# Editing a minibinder against a TlpA disulfide reductase family protein from Kineosporia

Target sequence: MNDASARTLRLAPALSADRWFNTPRPLTAADLDGKVVLLYAFQMLCPLCVHEATPLVNRVHRLTRDRPGIEVVGLHTVFENHEAMGPQALAGYLGSAGVRFPVGVDRHEPGHDAPVTMRRLQLIGTPSFVPVDRQGVVRDRIFGVLSEQALISRLERMQAEAG

Starting binder: SVRRELRELYREFPGLGNYPLKLYAKGDIPDIDEEALDFLERYVERYVEDPEKKRRYLEAIRELRER

Every structure and binding outcome described here is predicted rather than measured.

## Trial 1: glutamate 35 to leucine, tyrosine 43 to alanine

On the binder's third helix, Glu35 rests against the target's Ile124 and Tyr43 grazes its Pro47. The edited design scores below the parent sequence, the best design so far. Leu35 still meets Ile124, but Ala43 makes no lasting contact and binder Asn18 leaves target Phe143. Losing the ring may be the larger cost.

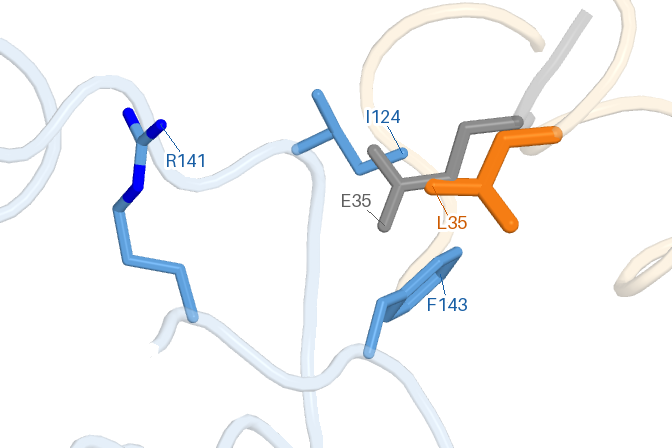
Glutamate 35 to leucine near target Ile124, Arg141 and Phe143, with the old side chain gray, the new one orange and target residues blue. Each close-up shows one of several predicted models, with close polar atoms joined by dashes; the description keeps to bonds found in a majority of the models.

## Trial 2: asparagine 18 to serine, lysine 22 to arginine

The binder's loop residue Asn18 lies against target Phe143, while Lys22 on its second helix bonds to the target's Phe79 backbone and Asp113. Predicted affinity falls sharply. Ser18 only brushes the target, and Arg22 trades those bonds for contact with target Glu80. Positive charge alone seems insufficient, though either edit could be responsible.

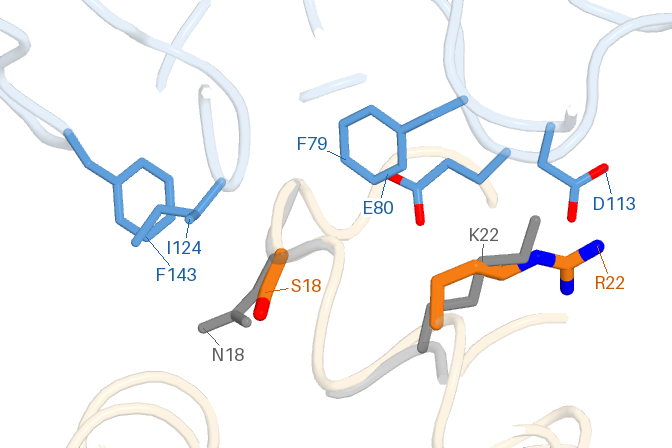
Asparagine 18 to serine and lysine 22 to arginine, with target Glu80, Asp113 and Phe143.

## Trial 3: glycine 15 to lysine, glutamate 35 to proline

The binder's Gly15 skims the target loops around Leu45 and Asn81, and Glu35 contacts target Ile124. The pair is predicted to diminish binding. Lys15 reaches Leu45, but Pro35 hardly meets Ile124 and, lacking an amide hydrogen, may disturb its helix.

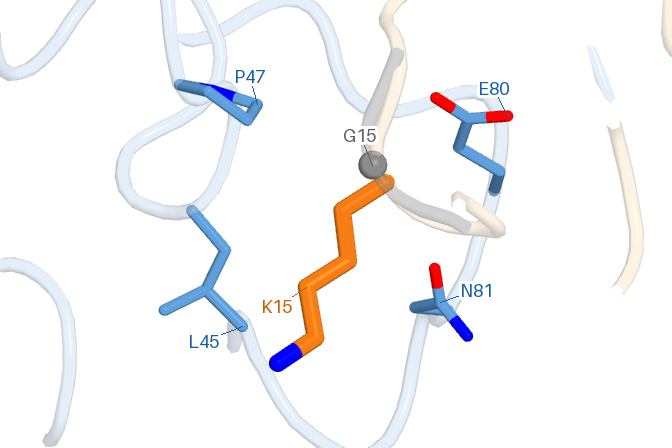
Glycine 15 to lysine beside target Leu45 and Asn81.

## Trial 4: tyrosine 43 to phenylalanine

The binder's Tyr43 makes only glancing contact with target Pro47. Without its hydroxyl, the design is predicted to bind more tightly and becomes the parent sequence. Phe43 settles against Pro47, probably because a wholly nonpolar ring suits the proline's hydrocarbon face.

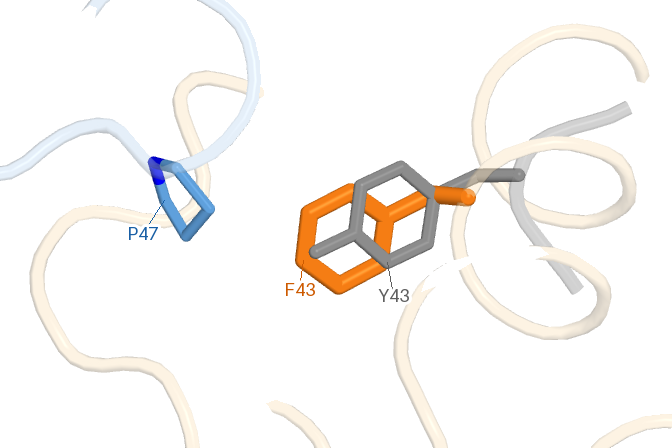
Tyrosine 43 to phenylalanine beside target Pro47.

## Trial 5: proline 20 to arginine, aspartate 33 to serine

Pro20, on the binder's second helix, leans on target Ile124; Asp33, in a loop, has no stable partner. This variant scores far below the parent sequence. Arg20 keeps the Ile124 contact and Ser33 grazes the same residue, so the contacts leave the drop unexplained.

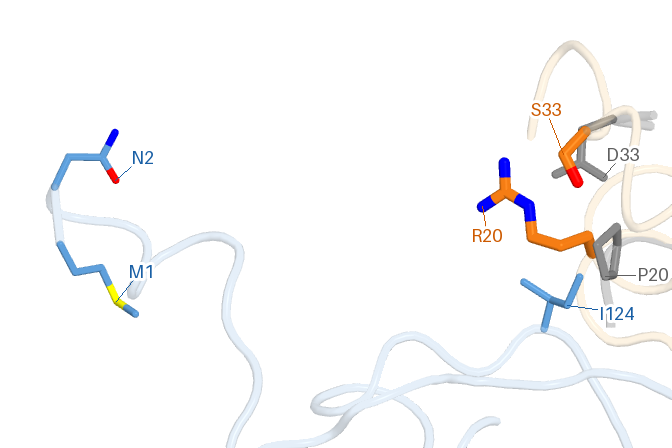
Proline 20 to arginine and aspartate 33 to serine, with target Met1, Asn2 and Ile124.

## Trial 6: leucine 16 to methionine, phenylalanine 43 to arginine

The backbone of binder Leu16 hydrogen-bonds to target Glu80, and Phe43 covers target Pro47. Predicted binding weakens greatly. Met16 loses its hold, and Arg43 shifts to target Leu48. A charge on this nonpolar patch is plausibly costly, but the loop edit may contribute too.

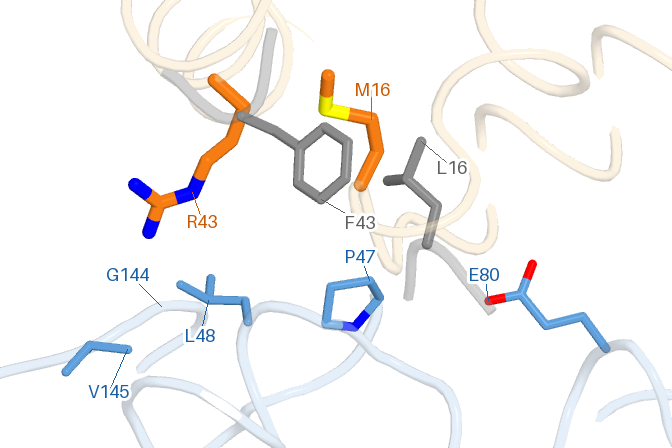
Leucine 16 to methionine and phenylalanine 43 to arginine, with target Pro47, Leu48 and Glu80.

## Trial 7: asparagine 18 to phenylalanine

The binder's Asn18 sits against target Phe143. The edit is predicted to diminish binding severely, and no reliable binding pose emerges. Although aromatic rings often pair well, the loop may need a smaller or more polar residue here.

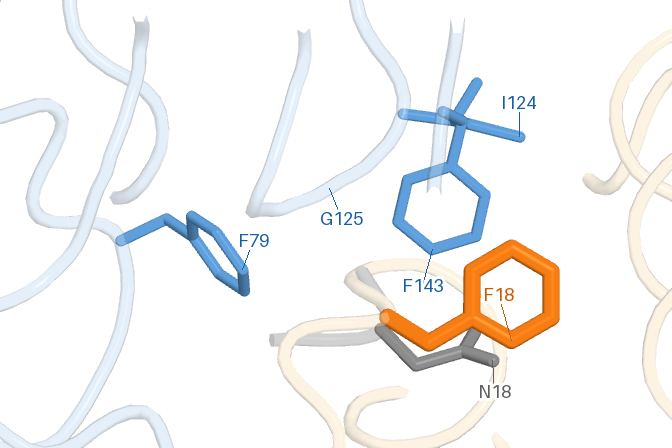
Asparagine 18 to phenylalanine near target Phe79, Ile124 and Phe143.

## Trial 8: glycine 17 to tyrosine

In the binder's loop, Gly17 uses its backbone to hydrogen-bond with target Glu80 and the target's Thr126 backbone. Predicted affinity falls steeply, leaving the placement uncertain. Such a close backbone approach probably leaves no room for a ring.

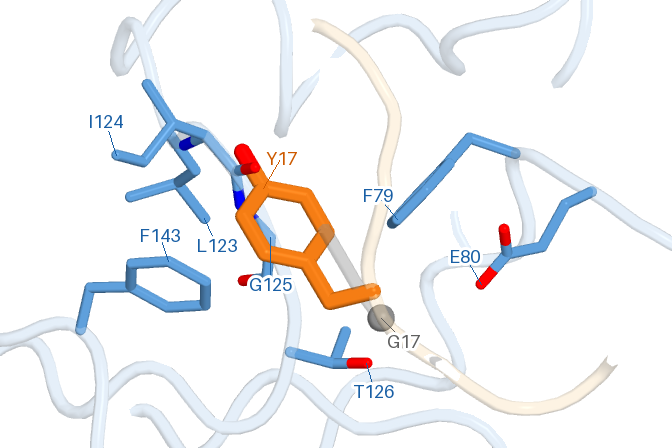
Glycine 17 to tyrosine, overlaid on the parent's pose near target Glu80 and Thr126.

## Trial 9: glutamate 35 to leucine

The binder's Glu35, which touches target Ile124, is now edited alone. The design scores level with the parent sequence, which is retained. Leu35 keeps that contact, although binder Asn18 again leaves target Phe143. The charge appears dispensable, pointing to Ala43 as the likelier liability in trial 1.

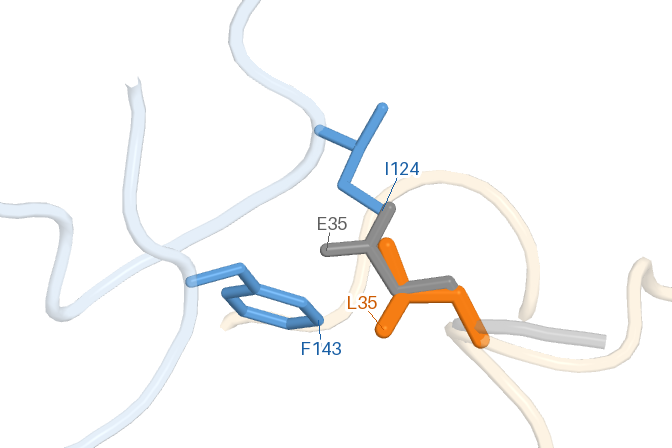
Glutamate 35 to leucine with target Ile124 and Phe143.

## Trial 10: phenylalanine 13 to aspartate, tyrosine 47 to tryptophan

The binder's loop residue Phe13 brushes target Pro47, and its helical Tyr47 lies across the target's Pro47, Leu48 and His51. The variant is predicted to bind far more weakly, with no dependable pose. Asp13 brings charge near a nonpolar surface and Trp47 adds bulk; either might spoil the fit.

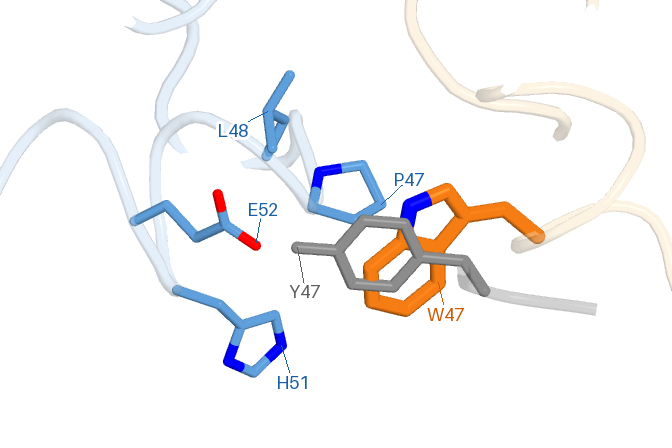
Tyrosine 47 to tryptophan beside target Pro47, Leu48, His51 and Glu52.

## Trial 11: proline 30 to aspartate, arginine 42 to tyrosine

Neither Pro30, in a binder loop, nor Arg42, on the third helix, steadily touches the target. Predicted affinity rises, and both edits are carried forward. Asp30 remains unengaged, whereas Tyr42 meets the target's Leu48 and Val145 and hydrogen-bonds to its Glu52. A ring with a polar tip plausibly suits this mixed surface, though the edits are not tested separately.

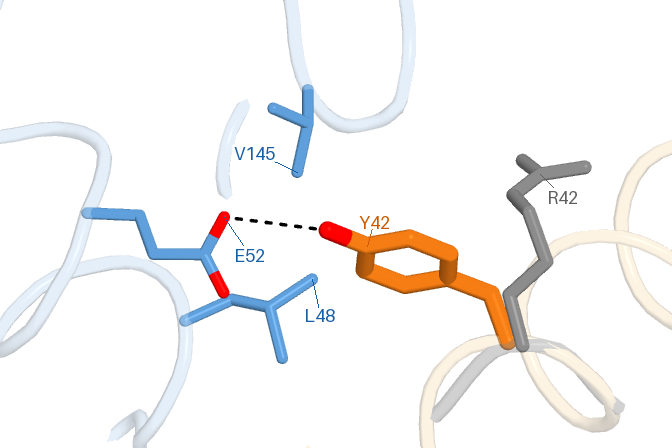
Arginine 42 to tyrosine with target Leu48, Glu52 and Val145.

## Trial 12: proline 14 to serine, glycine 17 to leucine

Binder Pro14 lightly touches the target's Glu80 and Asn81, while Gly17 bonds to its Glu80 and Thr126. The result scores well below the parent sequence and cannot be placed with confidence. Crowding at position 17 would fit trial 8, although Ser14 could also loosen the loop.

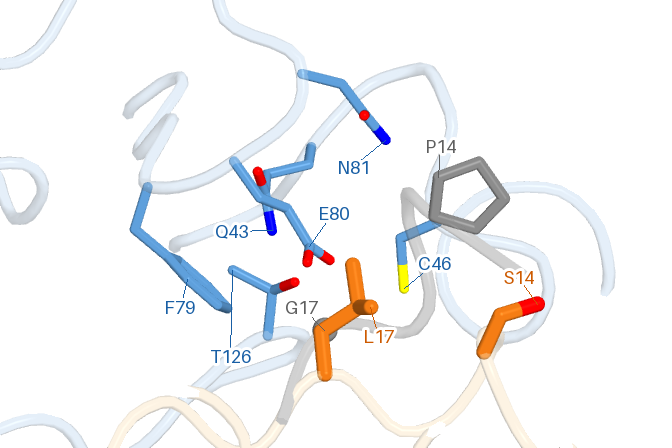
Proline 14 to serine and glycine 17 to leucine near target Glu80, Asn81 and Thr126.

## Trial 13: glycine 15 to serine, phenylalanine 39 to tyrosine

Binder Gly15 skims the target near Leu45, and Phe39, on the third helix, nestles among the target's Leu48, Pro127, Phe143 and Gly144. The pair is predicted to boost binding and enters the parent sequence. Ser15 contacts Leu45 and hydrogen-bonds to target Asn81; Tyr39 keeps the ring's contacts and bonds to the target's Thr126 backbone. Both hydroxyls seem to find partners, so either edit may help.

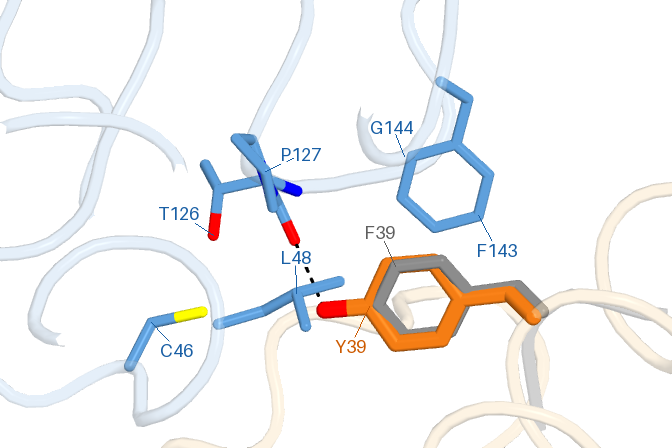
Phenylalanine 39 to tyrosine among target Leu48, Thr126, Pro127 and Phe143.

## Trial 14: serine 15 to tryptophan, tyrosine 39 to methionine

The binder's Ser15 and Tyr39 hydrogen-bond to target Asn81 and Thr126, respectively. Predicted affinity drops heavily, and no convincing pose remains. Both hydroxyls are gone; Trp15 may also crowd the loop, and Met39 may fill the ring's space poorly.

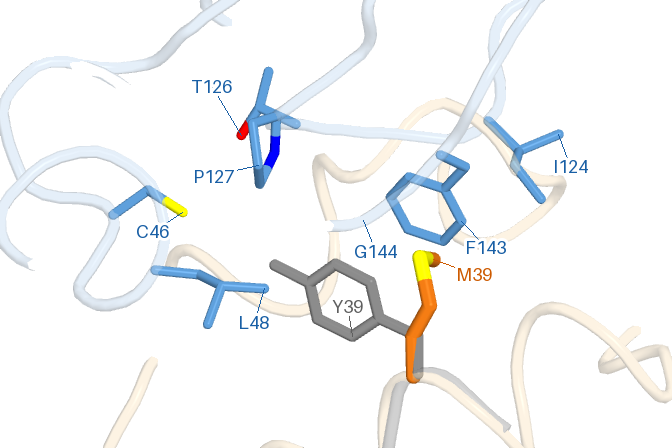
Tyrosine 39 to methionine, overlaid on the parent's pose near target Leu48, Thr126 and Phe143.

## Trial 15: asparagine 18 to phenylalanine, tyrosine 42 to phenylalanine

Binder Asn18 contacts target Phe143, and Tyr42 spans the target's Leu48 and Glu52. The design is predicted to bind much more weakly. Phe18 touches Phe143, but binder Pro20 and Glu35 leave target Ile124, and Phe42 cannot bond to Glu52. Since Phe18 alone scores poorly in trial 7, the cost of the missing hydroxyl is unclear.

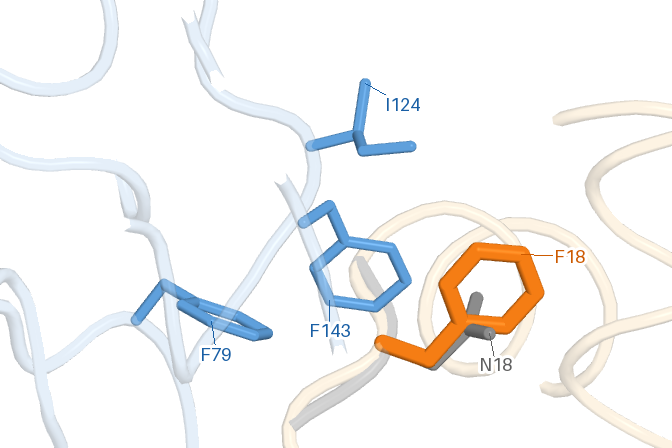
Asparagine 18 to phenylalanine with target Phe79, Ile124 and Phe143.

## Trial 16: glycine 17 to glutamate

The binder's Gly17 holds its backbone against target Glu80 and Thr126. With glutamate, the design scores far below the parent sequence and has no trustworthy pose. Repulsion from Glu80 is possible, but crowding would also account for the uncharged replacements.

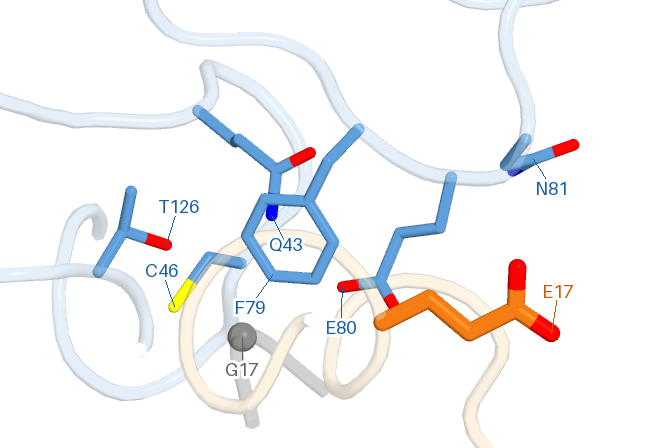
Glycine 17 to glutamate, overlaid on the parent's pose near target Glu80 and Thr126.

## Trial 17: proline 20 to valine

Binder Pro20 rests on target Ile124. Predicted affinity is essentially unchanged, and the parent sequence stays. Valine preserves the contact, and binder Tyr19 also settles on Ile124, suggesting that a compact nonpolar side chain suffices.

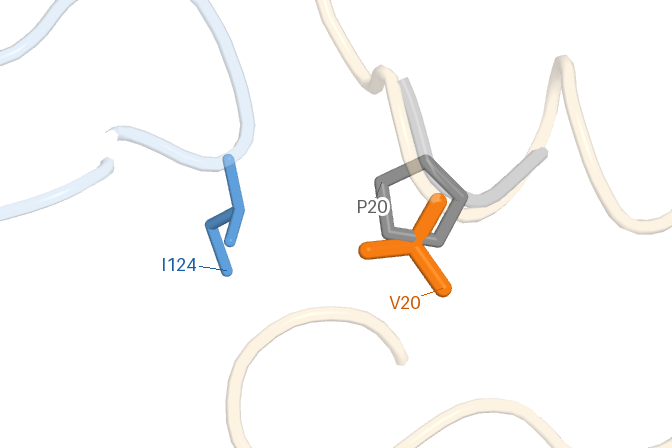
Proline 20 to valine beside target Ile124.

## Trial 18: glycine 17 to alanine, phenylalanine 43 to methionine

Binder Gly17 bonds to the target's Glu80 and Thr126, while Phe43 covers its Pro47. Together the edits are predicted to diminish binding greatly. Met43 reaches target Pro47 and Leu48, but the binder's loop loses its hydrogen bonds at positions 15, 16 and 17. Even a methyl group may displace this loop, although Met43 could share the blame.

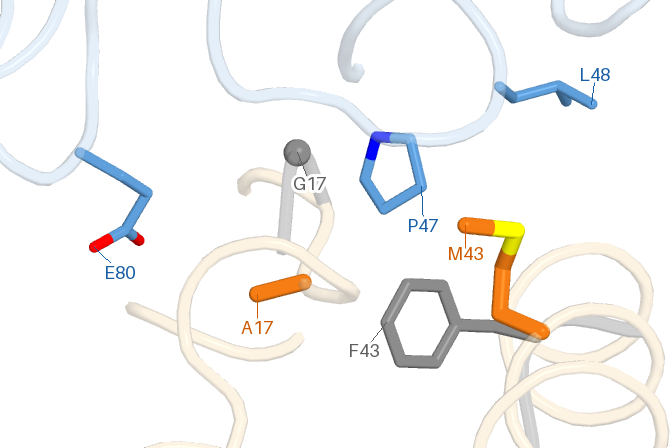
Glycine 17 to alanine and phenylalanine 43 to methionine near target Pro47, Leu48 and Glu80, with the old binder overlaid on the new pose.

## What the target wants from a binder

The best design comes from trial 13 and carries Ser15, Asp30, Tyr39, Tyr42 and Phe43. It scores far above the starting binder, with a confidently predicted interface.

Final binder: SVRRELRELYREFPSLGNYPLKLYAKGDIDDIDEEALDYLEYFVERYVEDPEKKRRYLEAIRELRER

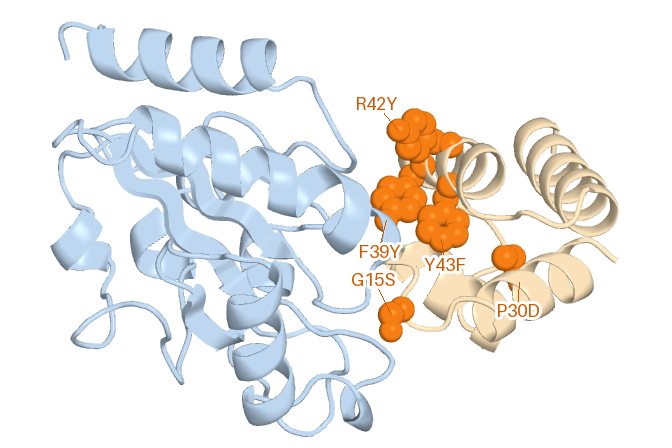
The final complex, with the target pale blue, the binder pale orange and side chains that differ from the start as orange spheres.

The predictions favor a close-fitting binder loop: Ser15 bonding to target Asn81, Gly17 presenting bare backbone to target Glu80 and Thr126, and Asn18 against target Phe143. Next to it, binder Tyr19 pairs backbones with target Ile124 and lies on the target's Phe79, Ala114 and Met118, though it is never edited. The binder's Lys22 and Lys26 offer positive charge to target Asp113.

On the binder's third helix, the predictions favor aromatic rings around the target's Pro47 and Leu48. Phenylalanine suits position 43, while tyrosines at 39, 42 and 47 reach polar partners, the target's Thr126 backbone and Glu52. Binder Arg46 adds a salt bridge to Glu52. Near target Ile124, the binder tolerates valine at 20 or leucine at 35 without predicted gain.

The clearest things to avoid are replacing the binder's Gly17 and putting phenylalanine at 18. Paired edits also caution, less firmly, against large residues at 15 and against removing the rings at 39 and 43.